User: The target is the enamine deaminase RidA from Micrococcales: MSAGVRRVPEESNGALSSSVTVIGETAYTTVIPLDAEGRLVEGITAQSEAVIDALEVDLAAVGAGLADIAHLTIYLRDLAEHRPAFNEVYARRFGDRVPVRCAVGVAELARPTMLVELTAIAAVPRG

The starting binder is a nanobody, with both chains numbered sequentially: QVQLQESGGGLVQAGGSLRLSCAASGNIEEFNAMGWYRQAPGKEREFVAAISYVGLTAYADSVKGRFTISRDNAKNTVYLQMNSLKPEDTAVYYCASFSRRYWGQGTQVTVSS

Predicted starting complex, target first:
């Protein structure tokens, strides 16, 4: 297999970012807290569930799951206020197979009520 | 343990439709992503579609616009509606629970020209 970047899906169809990219056996994805209709969910607990749901769906496209995440970067608005609720959801969803992670407070995210965004680096299971 | 049972496969002419079902039983977590992979003879298993508990979906490029994944959480069942089938869609289709990496035994789909 070439050392190039594989995109999943292959075409962005005008979007500014791919859903998932793969180099070799490593996948990359970034997620924001949308519901199934593409609307921004409200509140940190619901947004935490939504971004982790989105991670699962993106990773499934390359045969991976949450336990395959090697590194997770967590961007939170108002870090001190929102980190406890995010961590509660995170702990339940990841269980005992947690990635290396970094939680960072940010001044803004792409939409006015967006409180969390995640970026993940994951292993693609050989298959 | 989780058990996955696929149904709905069969023989169909190109341009036709099939609907696959996957019933899950056992201790299924409410937040599991579930979906479908397929494997044609002599090829690697390839991703088809996934759906989260709350309905977020992903599709392989080769099936977008033709296949629709859905789920009924009360029945722990995932469906794959396959329209405009092509001979290239011929494969054994496997249901999967991605959070636990469980697989069904597969159901054959054969699309004739």

Advisor: Nothing here has been made or tested, so all structures and binding effects are predictions.

User: What does Arg101Asn do? The binder's CDR3 arginine forms a salt bridge with target Asp68.

Advisor: The candidate is about as likely to bind, by the model. Asn101 makes no lasting contact, so the bridge seems dispensable. Only an improvement is carried forward, and the starting design remains the baseline.

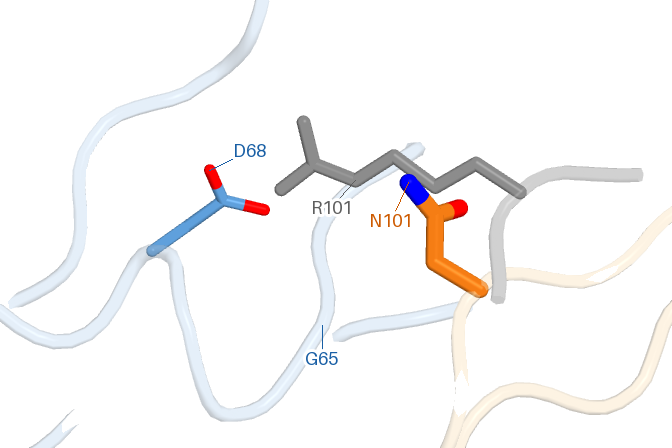
Arg101Asn near target Gly65 and Asp68, with the old side chain gray, the new one orange and the target's residues blue. Only one of the repeated predictions is pictured each time, with dashes for its possible hydrogen bonds; the text follows the consensus of the predictions, so the two can differ.

User: And Asn32Ile, in CDR1? The asparagine only grazes target Glu56.

Advisor: The calculation strongly disfavors it and finds no reliable pose. Such a faint contact does not explain the drop, though a β-branched side chain might disturb the loop.

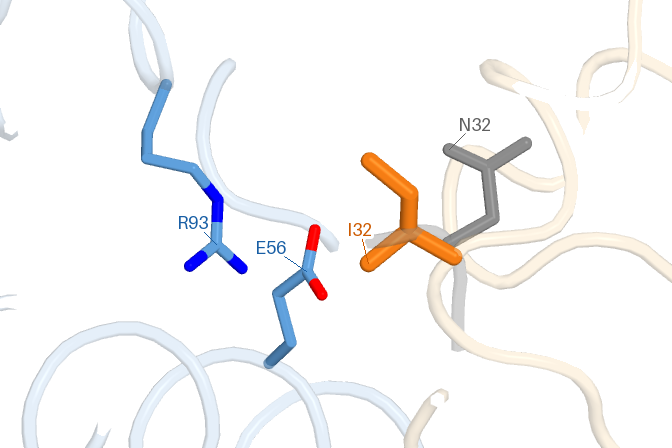
Asn32Ile laid onto the earlier pose, near target Glu56 and Arg93.

User: In CDR2, the binder's Leu56 rests against Asp53 and Ala54 on a target helix. What about Leu56Trp?

Advisor: A much weaker binder is expected. The model cannot place it with confidence, perhaps because the indole is too bulky for the space beside the helix.

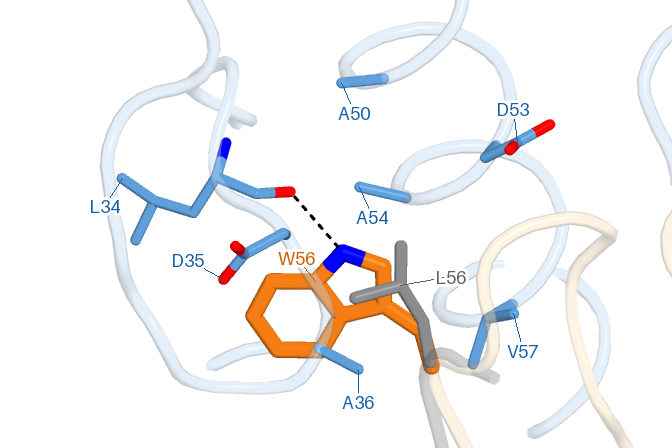
Leu56Trp among target Ala36, Asp53, Ala54 and Val57.

User: How does Asn32Tyr/Tyr53Arg/Phe98Thr fare? Asn32 brushes target Glu56, Tyr53 has no stable partner, and CDR3's Phe98 lies against target Ala60.

Advisor: This candidate is favored by the calculation and becomes the baseline. Tyr32 hydrogen-bonds to target Arg92 and lies against target Arg93, while Thr98 keeps the Ala60 contact. The binder's Arg53 pairs with target Glu49, despite sitting near both target arginines.

The pose shifts, so the binder's Arg100 gains a salt bridge to target Asp68 and its Tyr37 loses hold of target Ala60 and Gly63. The new polar contacts may help, but no single replacement can be credited.

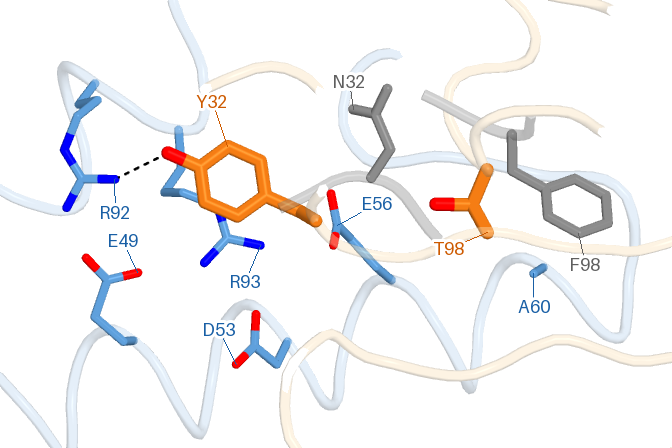
Asn32Tyr and Phe98Thr with target Glu56, Ala60, Arg92 and Arg93.

User: What about Ala33Tyr? This CDR1 alanine sits against target Glu56 and hydrogen-bonds to it through its own backbone.

Advisor: Binding is far less likely, by the model, and no dependable pose emerges. With the backbone so close to the helix, there is probably no room for a ring.

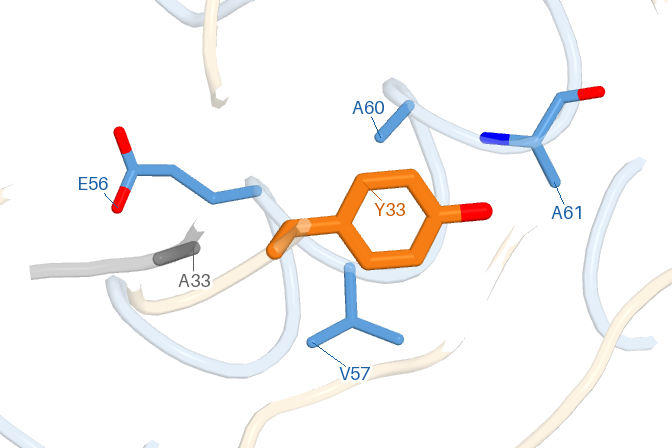
Ala33Tyr beside target Glu56, Val57 and Ala60.

User: The binder's Arg100 bridges to target Asp68 and hydrogen-bonds to the backbone of target Gly63. What happens with Arg100Lys?

Advisor: Predicted binding is essentially unchanged, and the baseline stays. Lysine keeps the hydrogen bond and leans on Gly63 but loses the salt bridge, which suggests that the bridge adds little.

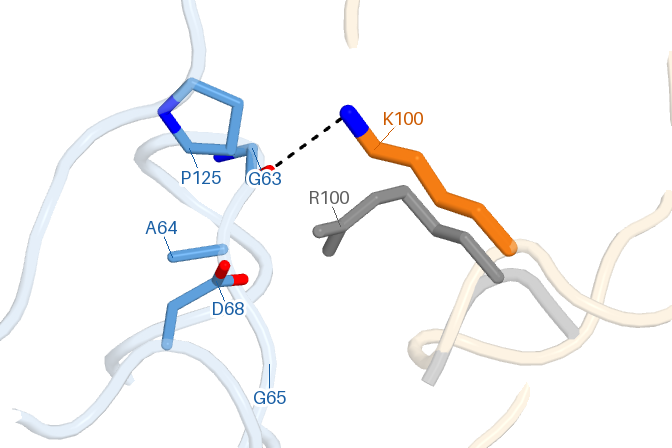
Arg100Lys near target Gly63, Ala64 and Asp68.

User: And Ser52Gln/Gly55Ser/Arg100Ile? In CDR2, Ser52 presses on target Asp53 and Gly55 skims target Ala36, while Arg100 holds target Gly63 and Asp68.

Advisor: The combination is heavily disfavored by the calculation, with no trustworthy pose. Enlarging two small CDR2 residues could crowd the interface, but their effects cannot be separated from the isoleucine's.

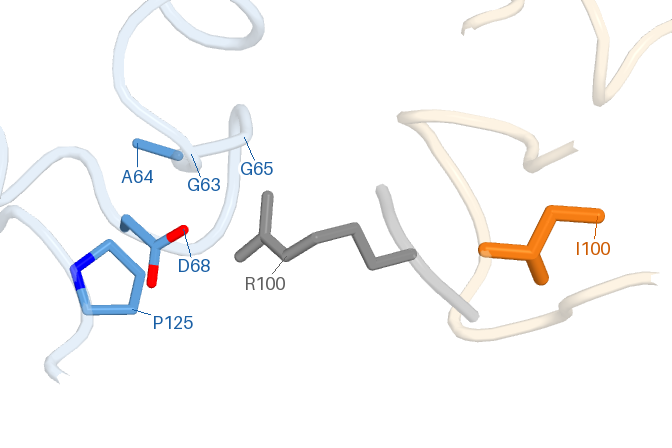
Arg100Ile laid onto the earlier pose, near target Gly63, Ala64 and Asp68.

User: The binder's Val54, in CDR2, lightly touches target Ala36 and Asp53. What does Val54Ala do?

Advisor: It is expected to be a stronger binder and is the new baseline. The alanine touches the same residues just as lightly. Elsewhere, the binder's framework Asp61 gains contact with target Pro9 and a hydrogen bond to the backbone of target Glu10, while its Arg53 leaves target Glu49 and Arg93. Local contacts do not explain the gain, though a smaller side chain may let the nanobody settle better.

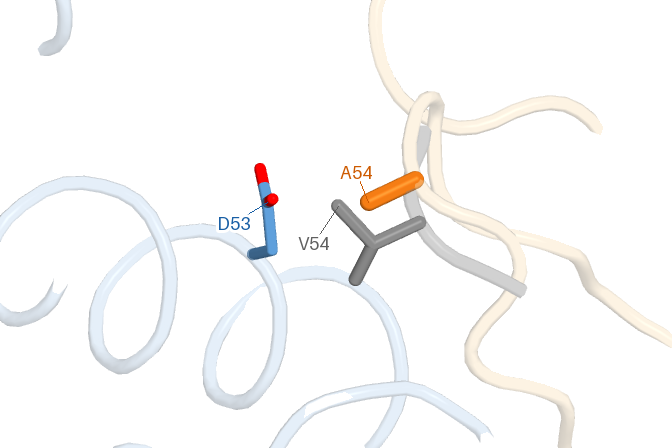
Val54Ala beside target Asp53.

User: What about Arg100His? The arginine now lies against target Gly63, Ala64 and Pro125, keeping its bonds to Gly63 and Asp68.

Advisor: The calculation has no real preference, so arginine stays. Histidine nestles against target Gly63 and Ala64 and hydrogen-bonds to both backbones, while the binder's Leu56 loses contact with target Asp53. Again, the salt bridge appears expendable.

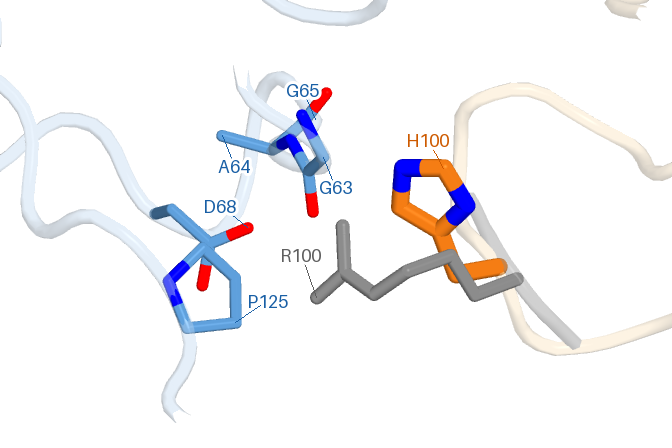
Arg100His near target Gly63, Ala64, Asp68 and Pro125.

User: In the baseline, Leu56 fits against target Ala36, Asp53 and Ala54. How does Leu56Met compare?

Advisor: It is less likely to bind, by the model. Methionine retains only target Ala54. It is similarly hydrophobic, but its flexible, unbranched chain probably fills the space less well.

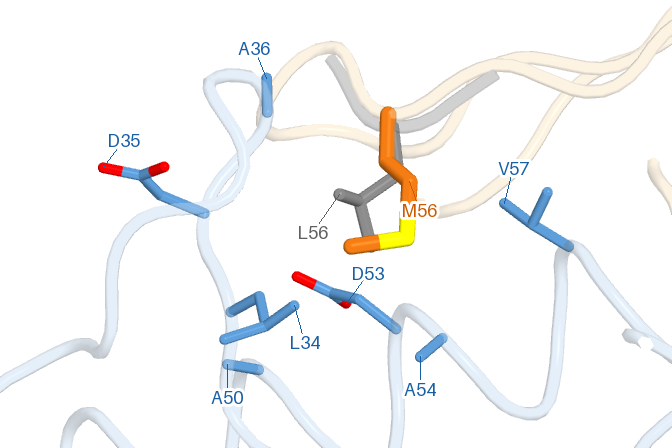
Leu56Met among target Ala36, Asp53 and Ala54.

User: What comes of Tyr32Phe/Ala33Met/Ser52Gly? These binder residues lie against target Arg93, Glu56 and Asp53, respectively.

Advisor: This candidate is expected to bind much more weakly, and its placement is uncertain. Methionine may crowd the helix, as suspected for tyrosine at binder position 33, but losing either hydroxyl could also matter.

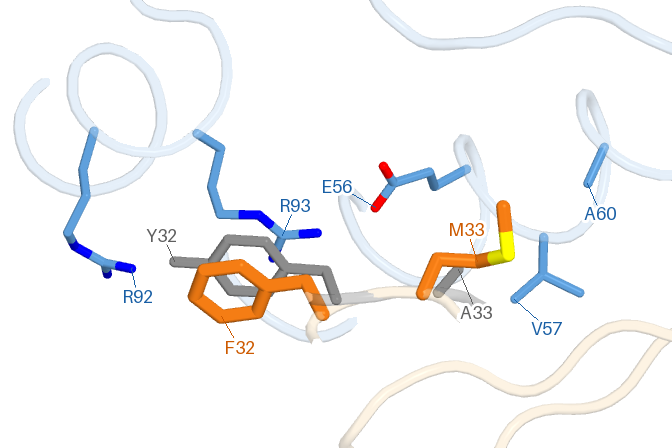
Tyr32Phe and Ala33Met with target Glu56, Val57, Arg92 and Arg93.

User: And Thr57Pro? This CDR2 threonine has only a glancing contact with target Val57.

Advisor: The calculation disfavors it by a wide margin. Proline makes no persistent contact, and the binder's Arg100 loses its bridge to target Asp68. Since that bridge seems expendable, a likelier cause is that proline distorts the backbone next to the binder's Leu56.

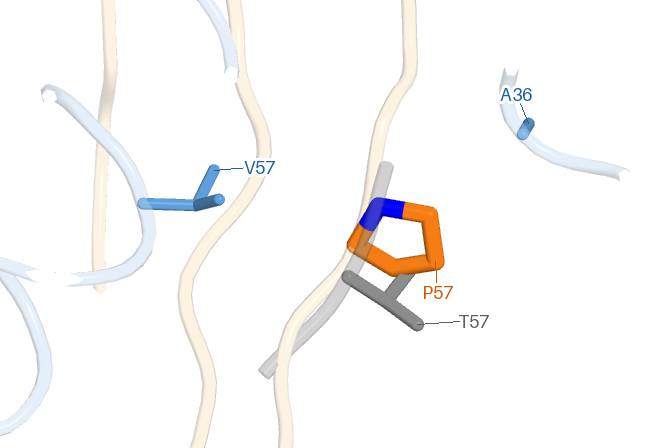
Thr57Pro near target Ala36 and Val57.

User: What about Leu56Ile, where leucine contacts target Ala36, Asp53 and Ala54?

Advisor: The model makes binding far less likely. Isoleucine gives up all three contacts for target Val57, although the binder's Tyr37 regains a hydrogen bond to the backbone of target Ala60. The two side chains are the same size, so where they branch appears to matter.

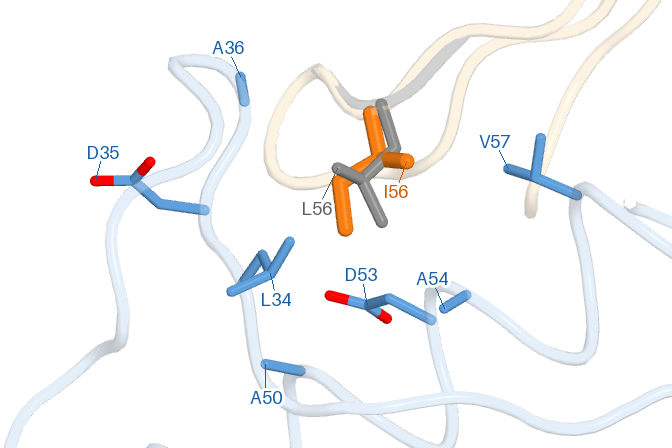
Leu56Ile among target Ala36, Asp53, Ala54 and Val57.

User: The binder's Ala58, in CDR2, just reaches target Val57. What does Ala58Glu do?

Advisor: A much weaker binder is expected, with no convincing pose. The new carboxylate would lie near target Asp58, so charge repulsion is a plausible cause.

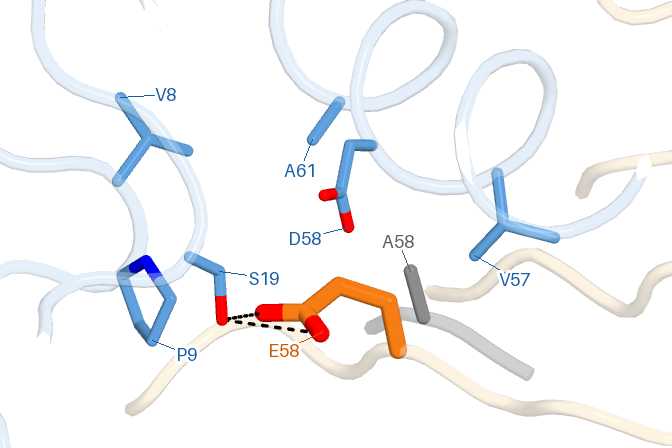
Ala58Glu near target Ser19, Val57, Asp58 and Ala61.

User: And Tyr32Val/Ser52Ile/Arg100Lys? Tyr32 rests on target Arg93, Ser52 on target Asp53, and Arg100 spans target Gly63, Ala64, Asp68 and Pro125.

Advisor: It is sharply disfavored by the calculation, which settles on no clear pose. Lysine alone was neutral on an earlier baseline, so suspicion falls on the two β-branched replacements, separately or together.

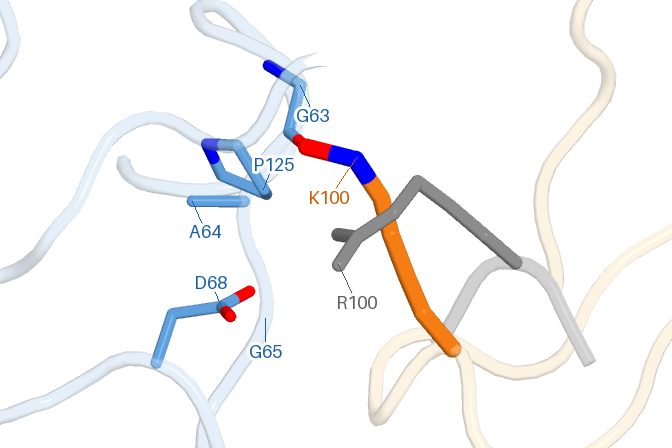
Arg100Lys near target Gly63, Ala64, Asp68 and Pro125.

User: How does Leu56Ala fare, given leucine's contacts with target Ala36, Asp53 and Ala54?

Advisor: By the model, it is much less likely to bind. Alanine merely brushes target Val57 and presumably leaves a gap. With larger, smaller and similarly sized residues all doing worse, this spot seems to select for leucine's shape.

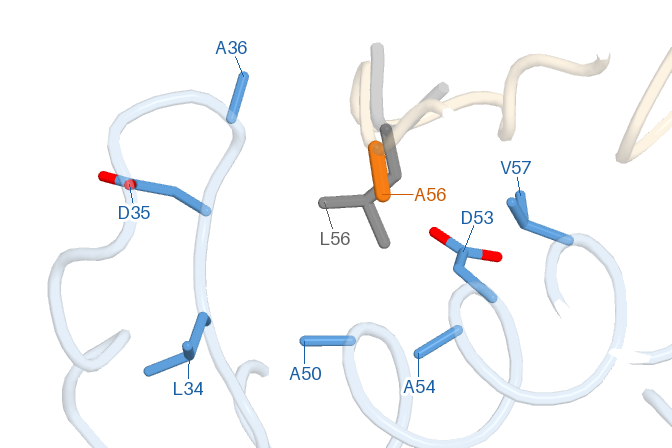
Leu56Ala among target Ala36, Asp53, Ala54 and Val57.

User: What about Arg100Asn? The arginine touches target Gly63, Ala64 and Pro125, with a hydrogen bond to Gly63 and the bridge to target Asp68.

Advisor: The calculation favors this candidate, making it the baseline. Asn100 itself has no steady partner. However, the binder's Thr98 moves from target Ala60 to Gly63 and hydrogen-bonds to the backbone of target Ala64, and its Tyr37 bonds to the Ala60 backbone. Arginine, lysine and histidine all occupy this target loop, so asparagine may help by leaving it free for Thr98.

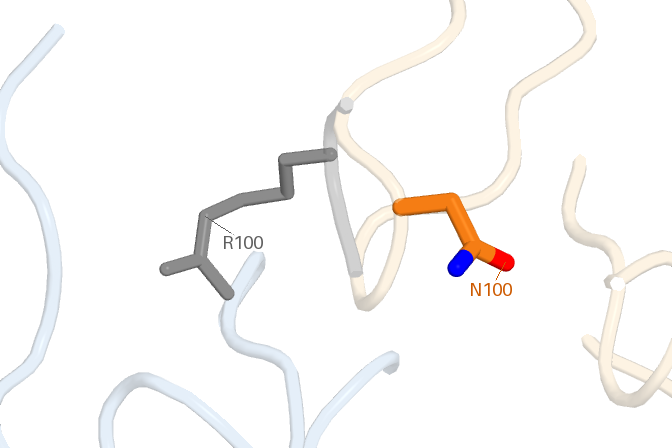
Arg100Asn with the old binder laid onto the new pose, where no target residue is close enough to be drawn.

User: What does Ala33Tyr do on this baseline? The alanine still lies against target Glu56 and bonds to it through its backbone.

Advisor: It is again expected to be a far weaker binder, without a reliable pose. The change in CDR3 apparently makes no extra room here.

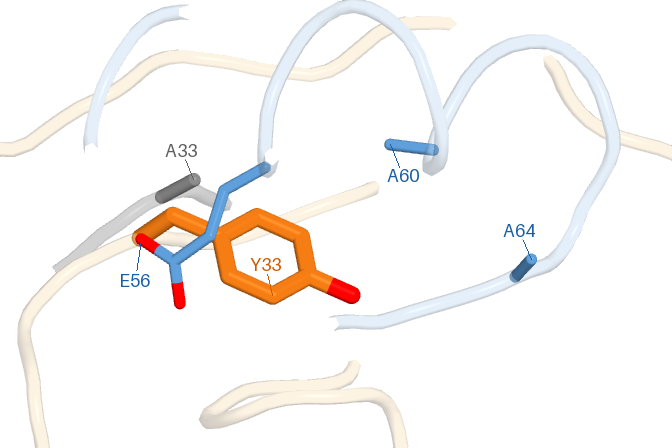
Ala33Tyr near target Glu56, Ala60 and Ala64.

User: And Phe31Leu/Ala33Val/Ala58Lys? CDR1's Phe31 now has no lasting contact, Ala33 holds target Glu56, and Ala58 grazes target Val57.

Advisor: The candidate is about equally likely to bind, by the model, so the baseline stands. Leu31 stays unengaged, and Val33 contacts target Glu56 and Val57 without the backbone bond. Lys58 forms a salt bridge with target Asp58, hydrogen-bonds to target Ser19 and lies along target Val57 and Ala61.

The binder's Ser99 gains a backbone bond to target Glu56 and its Arg101 moves away from target Arg97, but its Thr98 loses the Gly63 contact and the Ala64 bond. Gains and losses may cancel.

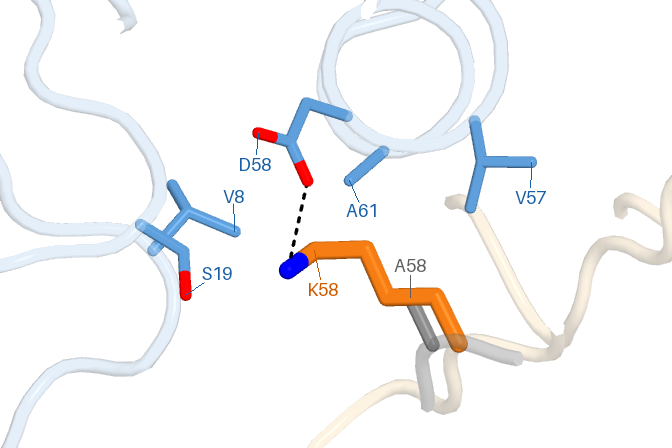
Ala58Lys near target Ser19, Val57, Asp58 and Ala61.

User: Which design is best overall, and what does this target want from a binder?

Advisor: The best carries Asn32Tyr/Tyr53Arg/Val54Ala/Phe98Thr/Arg100Asn. It has a confidently modelled interface and is expected to be a far stronger binder than the starting design: QVQLQESGGGLVQAGGSLRLSCAASGNIEEFYAMGWYRQAPGKEREFVAAISRAGLTAYADSVKGRFTISRDNAKNTVYLQMNSLKPEDTAVYYCASTSNRYWGQGTQVTVSS

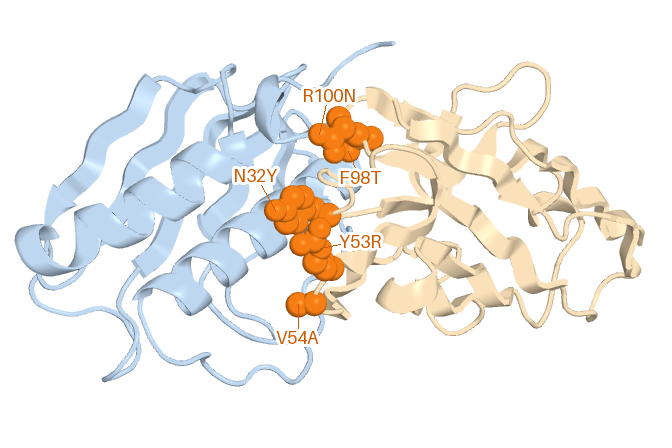
The final complex, with the target pale blue, the binder pale orange and side chains that differ from the start as orange spheres.

The predictions favor a close fit along the target helix from Asp53 to Ala61. On the binder, that means leucine at 56 against target Ala36 and Ala54, a small residue at 33 against target Glu56, and alanine over valine at 54. Binder Ser52 meets target Asp53, and Tyr32 meets target Arg92 and Arg93, although the evidence for both comes from combined replacements.

In the framework, binder Phe47 covers target Ala60 and Ala61, Tyr37 bonds to the Ala60 backbone, and Asp61 reaches target Pro9 and Glu10. In CDR3, the calculation favors short polar residues: Thr98 meets target Gly63 and Ala64, Ser99 bonds to target Glu56 and the Leu66 backbone, and Asn100 stays clear. Salt bridges to target Asp68 appear optional.

The predictions argue against isoleucine at binder position 32, a bulky ring at 33, any of the tried substitutes for leucine at 56, proline at 57, and a negative charge at 58.